Designing a nanobody against a MoaD/ThiS family protein

Our target was a MoaD/ThiS family protein from a Candidatus Bathyarchaeota archaeon: MVMKVKIKYGGLFSELTKKEGEELILDGESLNVSQLIAKLFNTYIDLAKFFENSPTKIFEYSMIFVNNKIVNPNEMSSTRLSGDDLVMFMPVVTGG

The starting nanobody, numbered sequentially along its chain, was: QVQLVESGGGLVQAGGSLRLSCAASGSDFSIVYGGWYRQAPGKQRELVATINPYGKTDYADSVKGRFTISRDNAKNTVYLQMNSLKPEDTAVYYCRHIVMEDGEMRDYWGQGTQVTVSS

Folding the sequences together gives this model.
């Protein structure tokens, strides 16, 4: 079974990947947000270098959403992805 | 569509406390930023407190140490605990949420709740 997820890149993620988004085809294994991030760091060297291969460093600059639900740093490994899910990397919002 | 309802305002004597609530109702959304603003008669609306999705708070200087913003994600509610109230805190208080809804960030305001602090 082939799982496909949609990704939207905002802000720094768009700059470092040179994309506004993509569809990522994942073969076989169940995937959580932590594993998705690892795959993105393996694909995009500039992304990996900026964040020092540290997924938690992402939250200093960006928010992560799965289908309108925010993913907190401690939820990355427990947030499972399903086919056709939308994962968004969006710049942090300052109040005011 | 998300709707915000404020409650908890009223009349209180100086030195007293009130707790404002801002409940968000709707489906398929998450609160990204919560905030409280206030507007006194004849003045511009001003920021009072904000809380980001991870619990980080920020406050106007005039309320630091007296007011505390918090959130309960299970109830989709943001609170403002107001202690040591002064007559200068008299205003209509508005909650504001930035939410993620339908793949977009959207900005919602409540209708306002009156807080009156008597000397």
């Amino acid at each position: 079974m082939v799982m496909k997820v949609k990704i939207k890149y905002g802000g720094l993620f768009s700059e470092l990947t040179k994309k506004e988004g993509e569809e990522l085809i994942l073969d076989g294994e169940s995937l959580n947000v932590s594993q998705l991030i690892a795959k993105l760091f393996n694909t995009y060297i500039d992304l990996a270098k900026f964040f020092e291969n540290s997924p938690t460093k992402i939250f200093e600059y960006s928010m992560i959403f799965v289908n309108n639900k925010i993913v907190n740093p401690n939820e990355m490994s427990s947030t499972r992805l399903s086919g056709d899910d939308l994962v968004m990397f969006m710049p942090v919002v300052t109040g005011g | 569509q998300v709707q915000l309802v404020e409650s908890g305002g009223g009349l209180v004597q100086a030195g007293g406390s009130l707790r404002l609530s801002c409940a968000a109702s709707g489906s398929d959304f998450s609160i990204v930023y919560g905030g409280w603003y206030r507007q006194a008669p004849g003045k511009q609306r001003e920021l009072v407190a904000t809380i980001n999705p991870y619990g980080k708070t920020d406050y106007a200087d005039s309320v630091k140490g007296r007011f505390t913003i918090s959130r309960d994600n299970a109830k989709n509610t943001v609170y403002l605990q107001m202690n040591s109230l002064k007559p200068e805190d008299t205003a209509v208080y508005y909650c504001r949420h930035i939410v993620m809804e339908d793949g977009e960030m959207r900005d919602y305001w409540g209708q306002g709740t009156q807080v009156t602090v008597s000397s």

Every structure and change in binding here was predicted, not measured.

1. The first design carried Gly103→Arg, in the binder's CDR3 loop. The glycine had made a backbone hydrogen bond to the target's Asn68. As a result of this mutation, predicted affinity toward the target was gained, and the design became the running best. Arginine kept that bond, hydrogen-bonded to target Asn67 and lay against Leu86, so its long reach probably helped. Elsewhere, binder Asp28 engaged target Asn68, and binder Pro53 met target Met63.

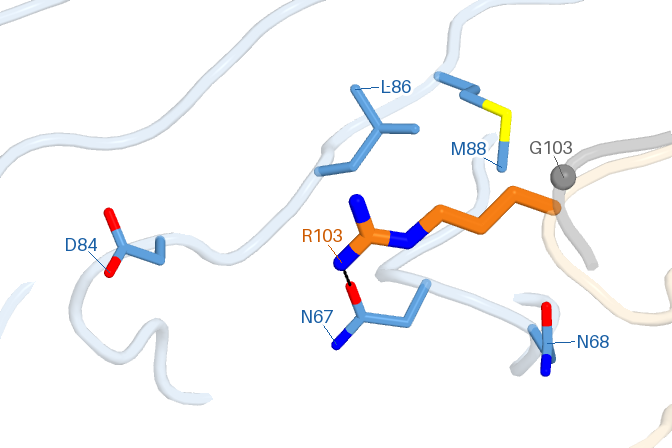
Gly103→Arg, with the old residue in gray, the new in orange, and target Asn67, Asn68 and Leu86 in blue. Throughout, dashed lines are the polar contacts of just the one model drawn; some don't hold up in repeat predictions, and the text doesn't count them.

2. Next came Tyr33→Trp + Asp102→Gly. Tyr33, in CDR1, had rested on target Val93, Thr94 and Gly95, while the backbone of Asp102, in CDR3, bonded to target Asn68. With these mutations, the binder was predicted to grip the target far worse, and we set them aside. No reliable binding arrangement emerged. Tryptophan may have been too bulky, or glycine may have loosened the loop.

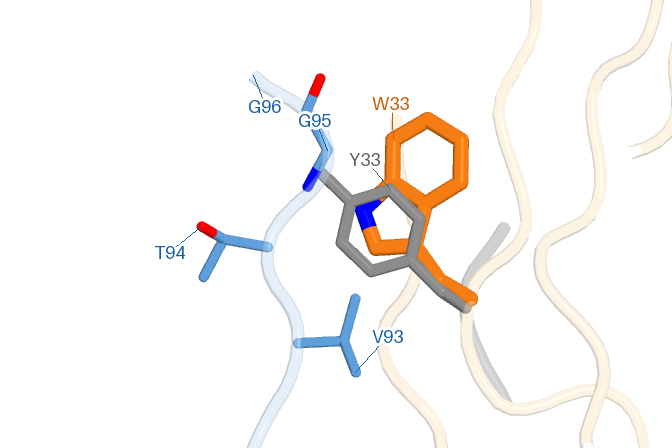
Tyr33→Trp beside target Val93, Thr94, Gly95 and Gly96.

3. Arg103→Pro replaced the arginine that touched target Asn67, Asn68 and Leu86. Following this mutation, the modelled complex showed greatly impaired binding, so arginine stayed. The binder could not be placed with any certainty. Proline lacks both arginine's reach and a backbone NH, and its ring may have distorted the loop.

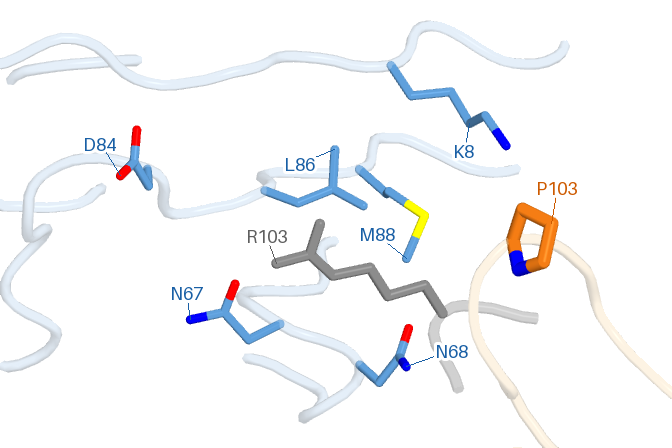
Arg103→Pro near target Asn67, Asn68 and Leu86.

4. In CDR2, Pro53→Val changed a residue that sat against target Met63 and Ile70. As a result, predicted affinity increased sharply, and valine joined Arg103 in the running best. Valine touched the same partners, but its neighbor Tyr54 shifted, leaving target Ile70 and Pro73 to meet Val92 and hydrogen-bond to the backbone of Ser62. Removing proline's constraint plausibly let the loop settle better while still covering this hydrophobic patch.

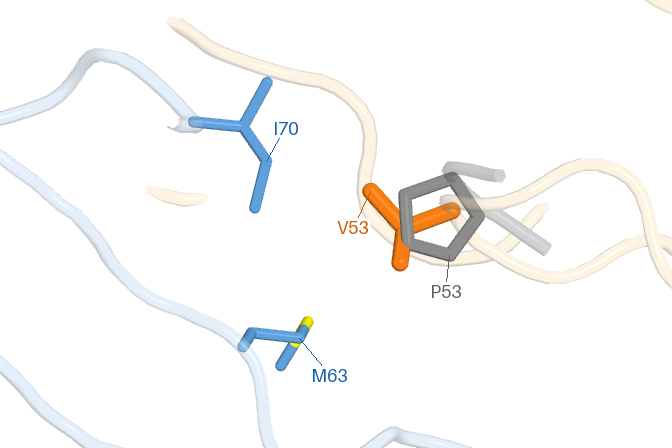
Pro53→Val with target Met63 and Ile70.

5. Asp28→Tyr + Ser30→Asp took us to CDR1. Asp28 had hydrogen-bonded to target Asn68, and Ser30 to the target backbone at Asn68 and Ile70. For this variant, we'd expect binding to be much weaker than the running best's, and it was dropped. Tyr28 found no lasting partner, Asp30 held only target Ile70, and binder Asp102 lost its bond to target Asn68. The polar network there apparently unraveled, though we couldn't single out either mutation.

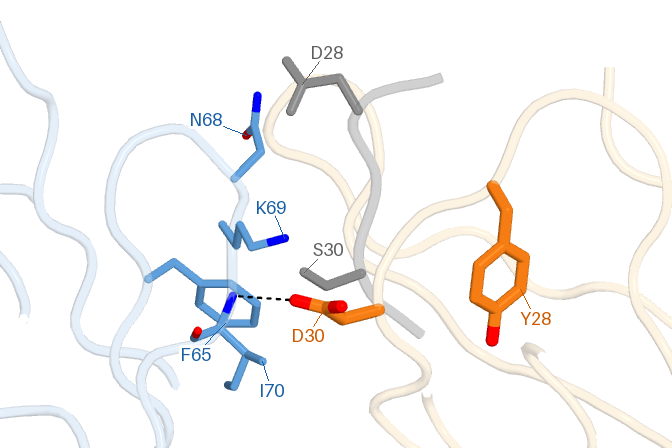
Asp28→Tyr + Ser30→Asp with target Phe65, Asn68, Lys69 and Ile70.

6. Tyr54→Val + Glu101→Phe spanned CDR2 and CDR3. Tyr54 had touched target Phe59, Met63 and Val92 and bonded to the Ser62 backbone, whereas Glu101 only grazed target Asn68. As a result of the pair, much predicted affinity was lost, and the running best stood. There was no trustworthy complex to inspect. Losing the large aromatic ring seemed a likely cause, but Phe101 could have contributed.

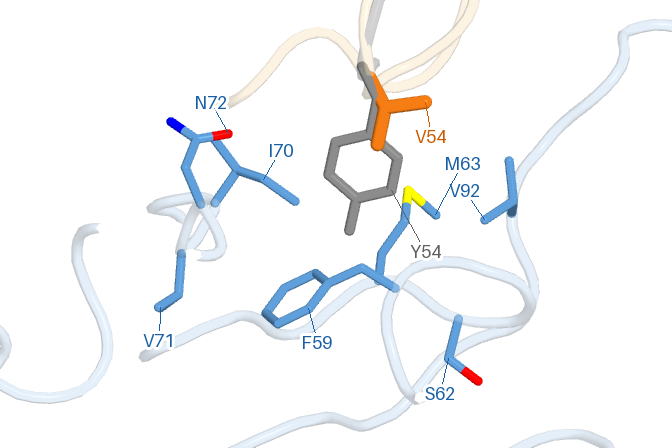
Tyr54→Val, overlaid on the earlier design's pose, with target Phe59, Ser62, Met63 and Val92.

7. Tyr33→Phe + Tyr54→Trp exchanged the ring lying along target Val93 to Gly95 and the ring facing target Phe59, Ser62, Met63 and Val92. With these mutations, the binder was predicted to grip the target better, and both were carried forward. Phe33 kept tyrosine's contacts without the hydroxyl. Trp54 bonded to the backbone of target Phe59 and lay against Phe59, Met63, Ile70 and Pro73. Its broader ring may have covered that hydrophobic surface better, but neither mutation was tested alone.

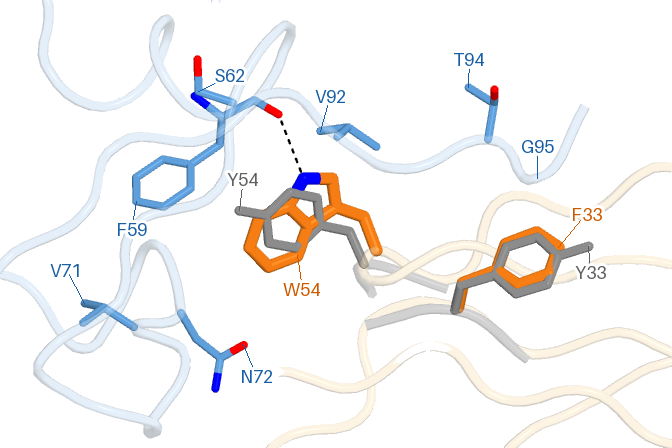
Tyr33→Phe + Tyr54→Trp with target Phe59, Ser62, Val92, Thr94 and Gly95.

8. Back in CDR3 came Asp102→Ile + Arg103→Tyr. Both old residues had backbone bonds to target Asn68, and arginine also engaged Asn67 and Leu86. Following these mutations, the modelled complex showed severely impaired binding, and neither was kept. Ile102 merely brushed target Asn68, Tyr103 retained only target Leu86, and binder Asp28 and Ser30 lost hydrogen bonds too. Hydrophobic contact seemed a poor substitute for the polar network.

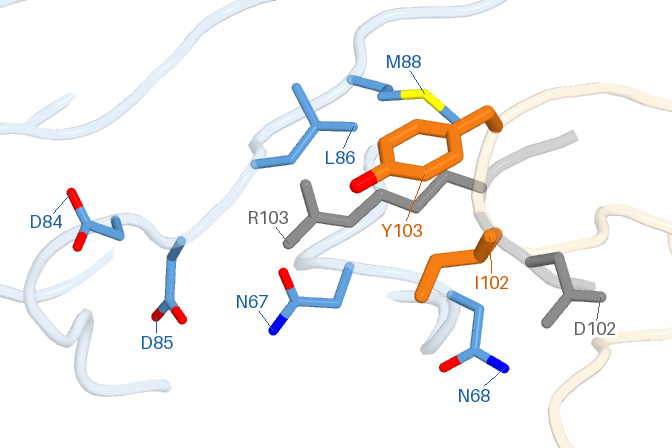
Asp102→Ile + Arg103→Tyr near target Asn67, Asn68 and Leu86.

9. Val53→Gly removed the side chain that met target Met63 and Ile70. As a result, computed affinity decreased steeply, and valine stayed. Glycine scarcely reached target Ile70 and Asn72, while binder Trp54 lost its hydrogen bond and binder Val32 and Asn52 lost packing. A gap at the interface, a floppier CDR2, or both could explain such spreading damage.

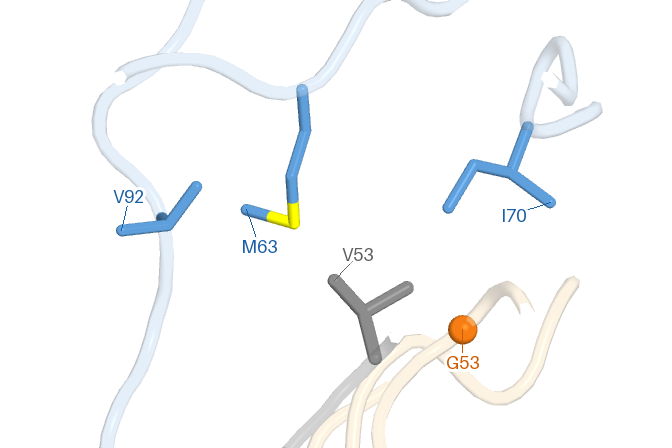
Val53→Gly with target Met63, Ile70 and Val92.

10. Phe29→Ser + Asp102→Tyr changed a CDR1 residue that hardly touched target Asn68 and a CDR3 residue whose backbone bonded to it. For this variant, we'd expect weaker binding than the running best's, so it went no further. Tyr102 preserved the backbone bond, but Ser29 made no stable contact, and binder Asp28 let go of target Asn68. Phe29 may have helped shape CDR1, though the pairing left that uncertain.

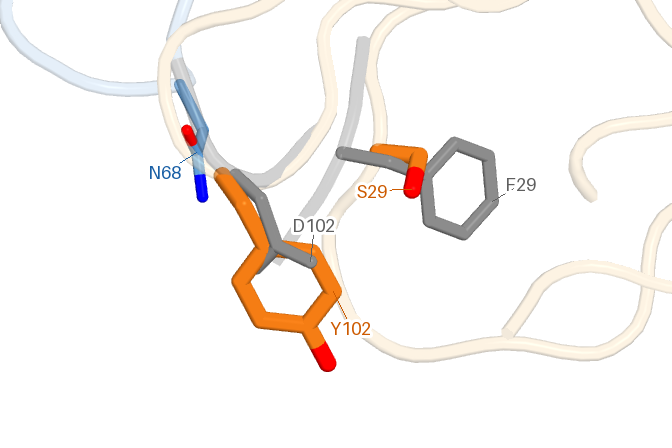
Phe29→Ser + Asp102→Tyr around target Asn68.

11. Val53→Ala shortened the side chain lying against target Met63 and Ile70. As a result, predicted affinity was neither clearly gained nor lost, and the running best kept valine. Alanine gave up target Ile70 but held Met63, and the neighboring contacts survived. Set beside proline and glycine, this suggested that a small nonpolar side chain on an ordinary backbone was enough.

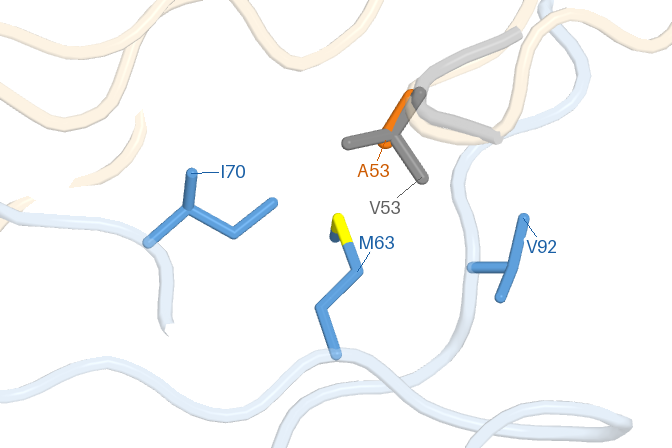
Val53→Ala with target Met63, Ile70 and Val92.

12. Ser30→Ile replaced the serine that hydrogen-bonded to the target backbone at Asn68 and Ile70. With this mutation, the binder was predicted to grip the target worse, and serine remained. Isoleucine leaned on target Lys69 and Ile70 without those bonds, and binder Asp28 lost its hold on target Asn68. A small hydroxyl group probably suited this exposed backbone better than a branched hydrocarbon did.

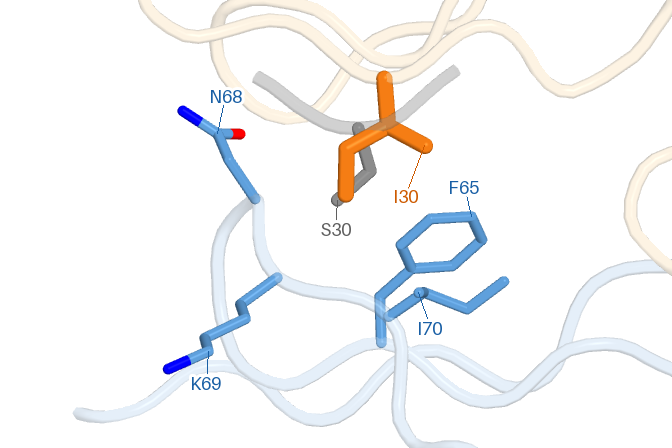
Ser30→Ile beside target Phe65, Asn68, Lys69 and Ile70.

13. Arg103→Gly restored the starting residue, removing the side chain that reached target Asn67 and Leu86. Following this reversal, the modelled complex showed impaired binding, so we kept arginine. Glycine made only the backbone bond to target Asn68. This supported the idea that arginine's side chain still contributed after the changes in the other loops.

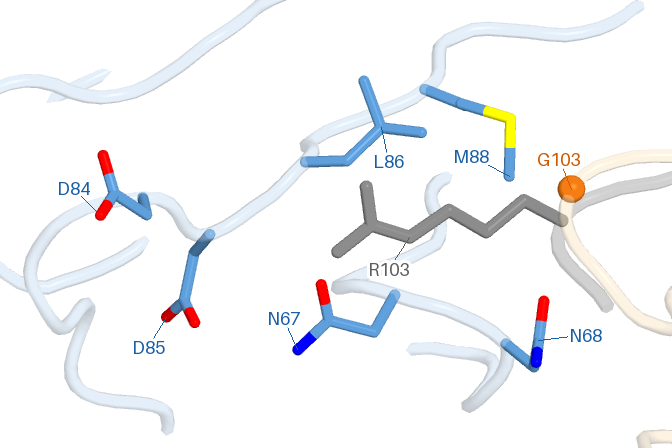
Arg103→Gly near target Asn67, Asn68 and Leu86.

14. Phe33→Met put a flexible chain in place of the ring on target Val93, Thr94 and Gly95. As a result, predicted affinity decreased, and phenylalanine stayed. Methionine reached only Val93, and new contacts nearby from binder Val32 and Thr50 did not make up the difference. A flat ring presumably covered this stretch of the target more effectively.

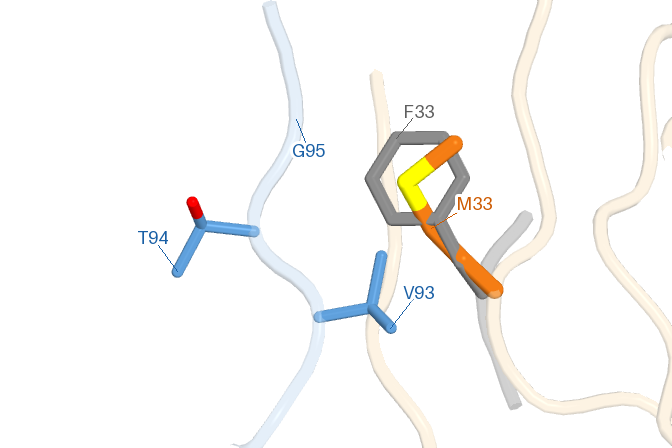
Phe33→Met with target Val93, Thr94 and Gly95.

15. Arg96→Leu, at the base of CDR3, replaced a residue hydrogen-bonded to the backbone of target Gly95. For this variant, we'd expect binding on par with the running best's, and the mutation was not adopted. Leucine had no persistent contact with the target. The lost bond was apparently worth little, perhaps because water could readily replace it near the end of the target chain.

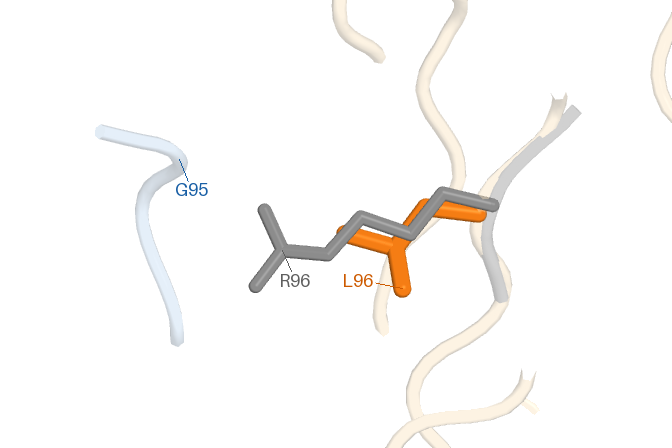
Arg96→Leu beside target Gly95.

16. Asp102→Phe changed, this time by itself, a residue whose backbone bonded to target Asn68. As a result, predicted affinity was neither noticeably gained nor lost, and aspartate remained. Phenylalanine made the same bond, which needed no particular side-chain group. That tolerance pointed toward Phe29→Ser as the trouble in design 10, without proving it.

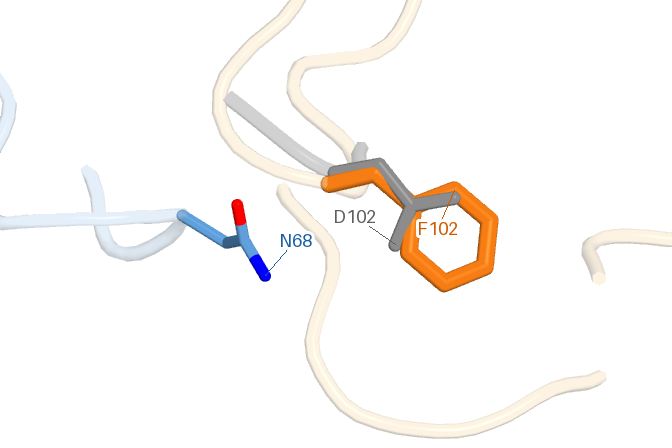
Asp102→Phe beside target Asn68.

17. Met100→His altered the CDR3 residue nestled against target Phe65, Asn68 and Met88. With this mutation, the binder was predicted to grip the target far worse, and methionine was retained. Histidine still touched target Phe65 and Asn68 but missed Met88. Binder Asp28 also lost its backbone bond, and binder Val53 parted from target Ile70. A rigid, polar ring probably fitted this largely hydrophobic spot less well than pliable methionine.

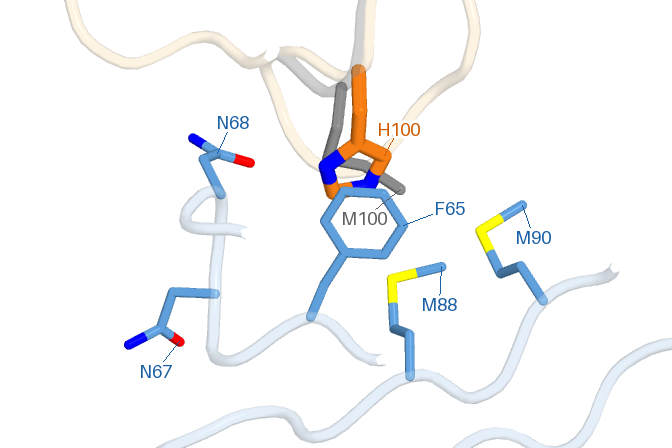
Met100→His with target Phe65, Asn68, Met88 and Met90.

18. Asp28→Thr + Phe33→Ile changed the CDR1 residues that held target Asn68 and the stretch from Val93 to Gly95. Following these mutations, the modelled complex showed greatly impaired binding, and both were discarded. Ile33 kept the ring's partners, but Thr28 touched target Lys69 instead of Asn68, and binder Asp102 and Arg103 lost bonds to target Asn68 and Asn67, respectively. Disruption of the polar network was a plausible cause, although isoleucine may also have fitted less snugly.

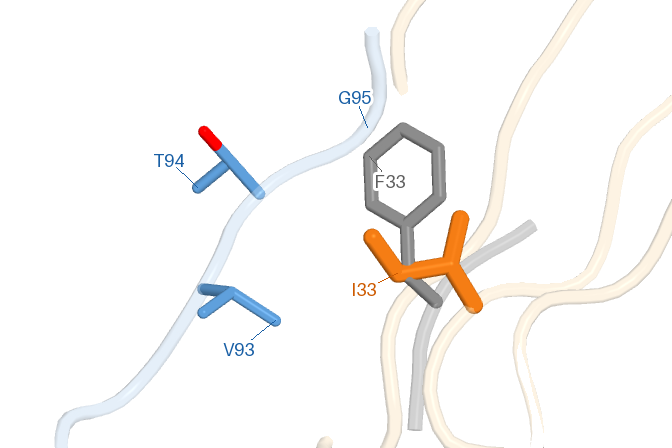
Phe33→Ile with target Val93, Thr94 and Gly95.

The overall best was therefore design 7, carrying Tyr33→Phe + Pro53→Val + Tyr54→Trp + Gly103→Arg and predicted to bind far better than the starting nanobody: QVQLVESGGGLVQAGGSLRLSCAASGSDFSIVFGGWYRQAPGKQRELVATINVWGKTDYADSVKGRFTISRDNAKNTVYLQMNSLKPEDTAVYYCRHIVMEDREMRDYWGQGTQVTVSS

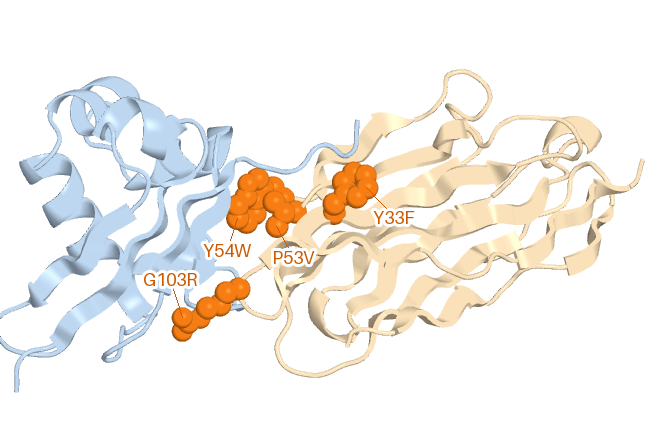
The final complex, with the target in pale blue, the binder in pale orange, and side chains that differ from the start as orange spheres.

So what did this target want from a binder? On its hydrophobic face, the predictions favored valine or alanine at binder position 53, against target Met63, and a large aromatic at 54, against target Phe59. They preferred methionine to histidine at binder position 100, over target Phe65 and Met88. Along target Val93 to Gly95, they favored a ring the size of phenylalanine or tyrosine at binder position 33.

Around target Asn67 and Asn68, the predictions favored hydrogen bonding, supplied by the binder's Asp28, its small Ser30, its long Arg103 and the backbone at 102. There was some freedom too, since binder position 102 accepted phenylalanine and 96 accepted leucine.

The predictions argued against proline or glycine at binder positions 53 and 103, isoleucine at 30 and methionine at 33. Replacing Asp28 or Phe29, shrinking residue 54, or putting tryptophan or isoleucine at 33 also looked risky, though those mutations came only in pairs, as did glycine and isoleucine at 102. Above all, they favored protecting the network around target Asn68: every design seen to lose hydrogen bonds there was predicted to bind more weakly.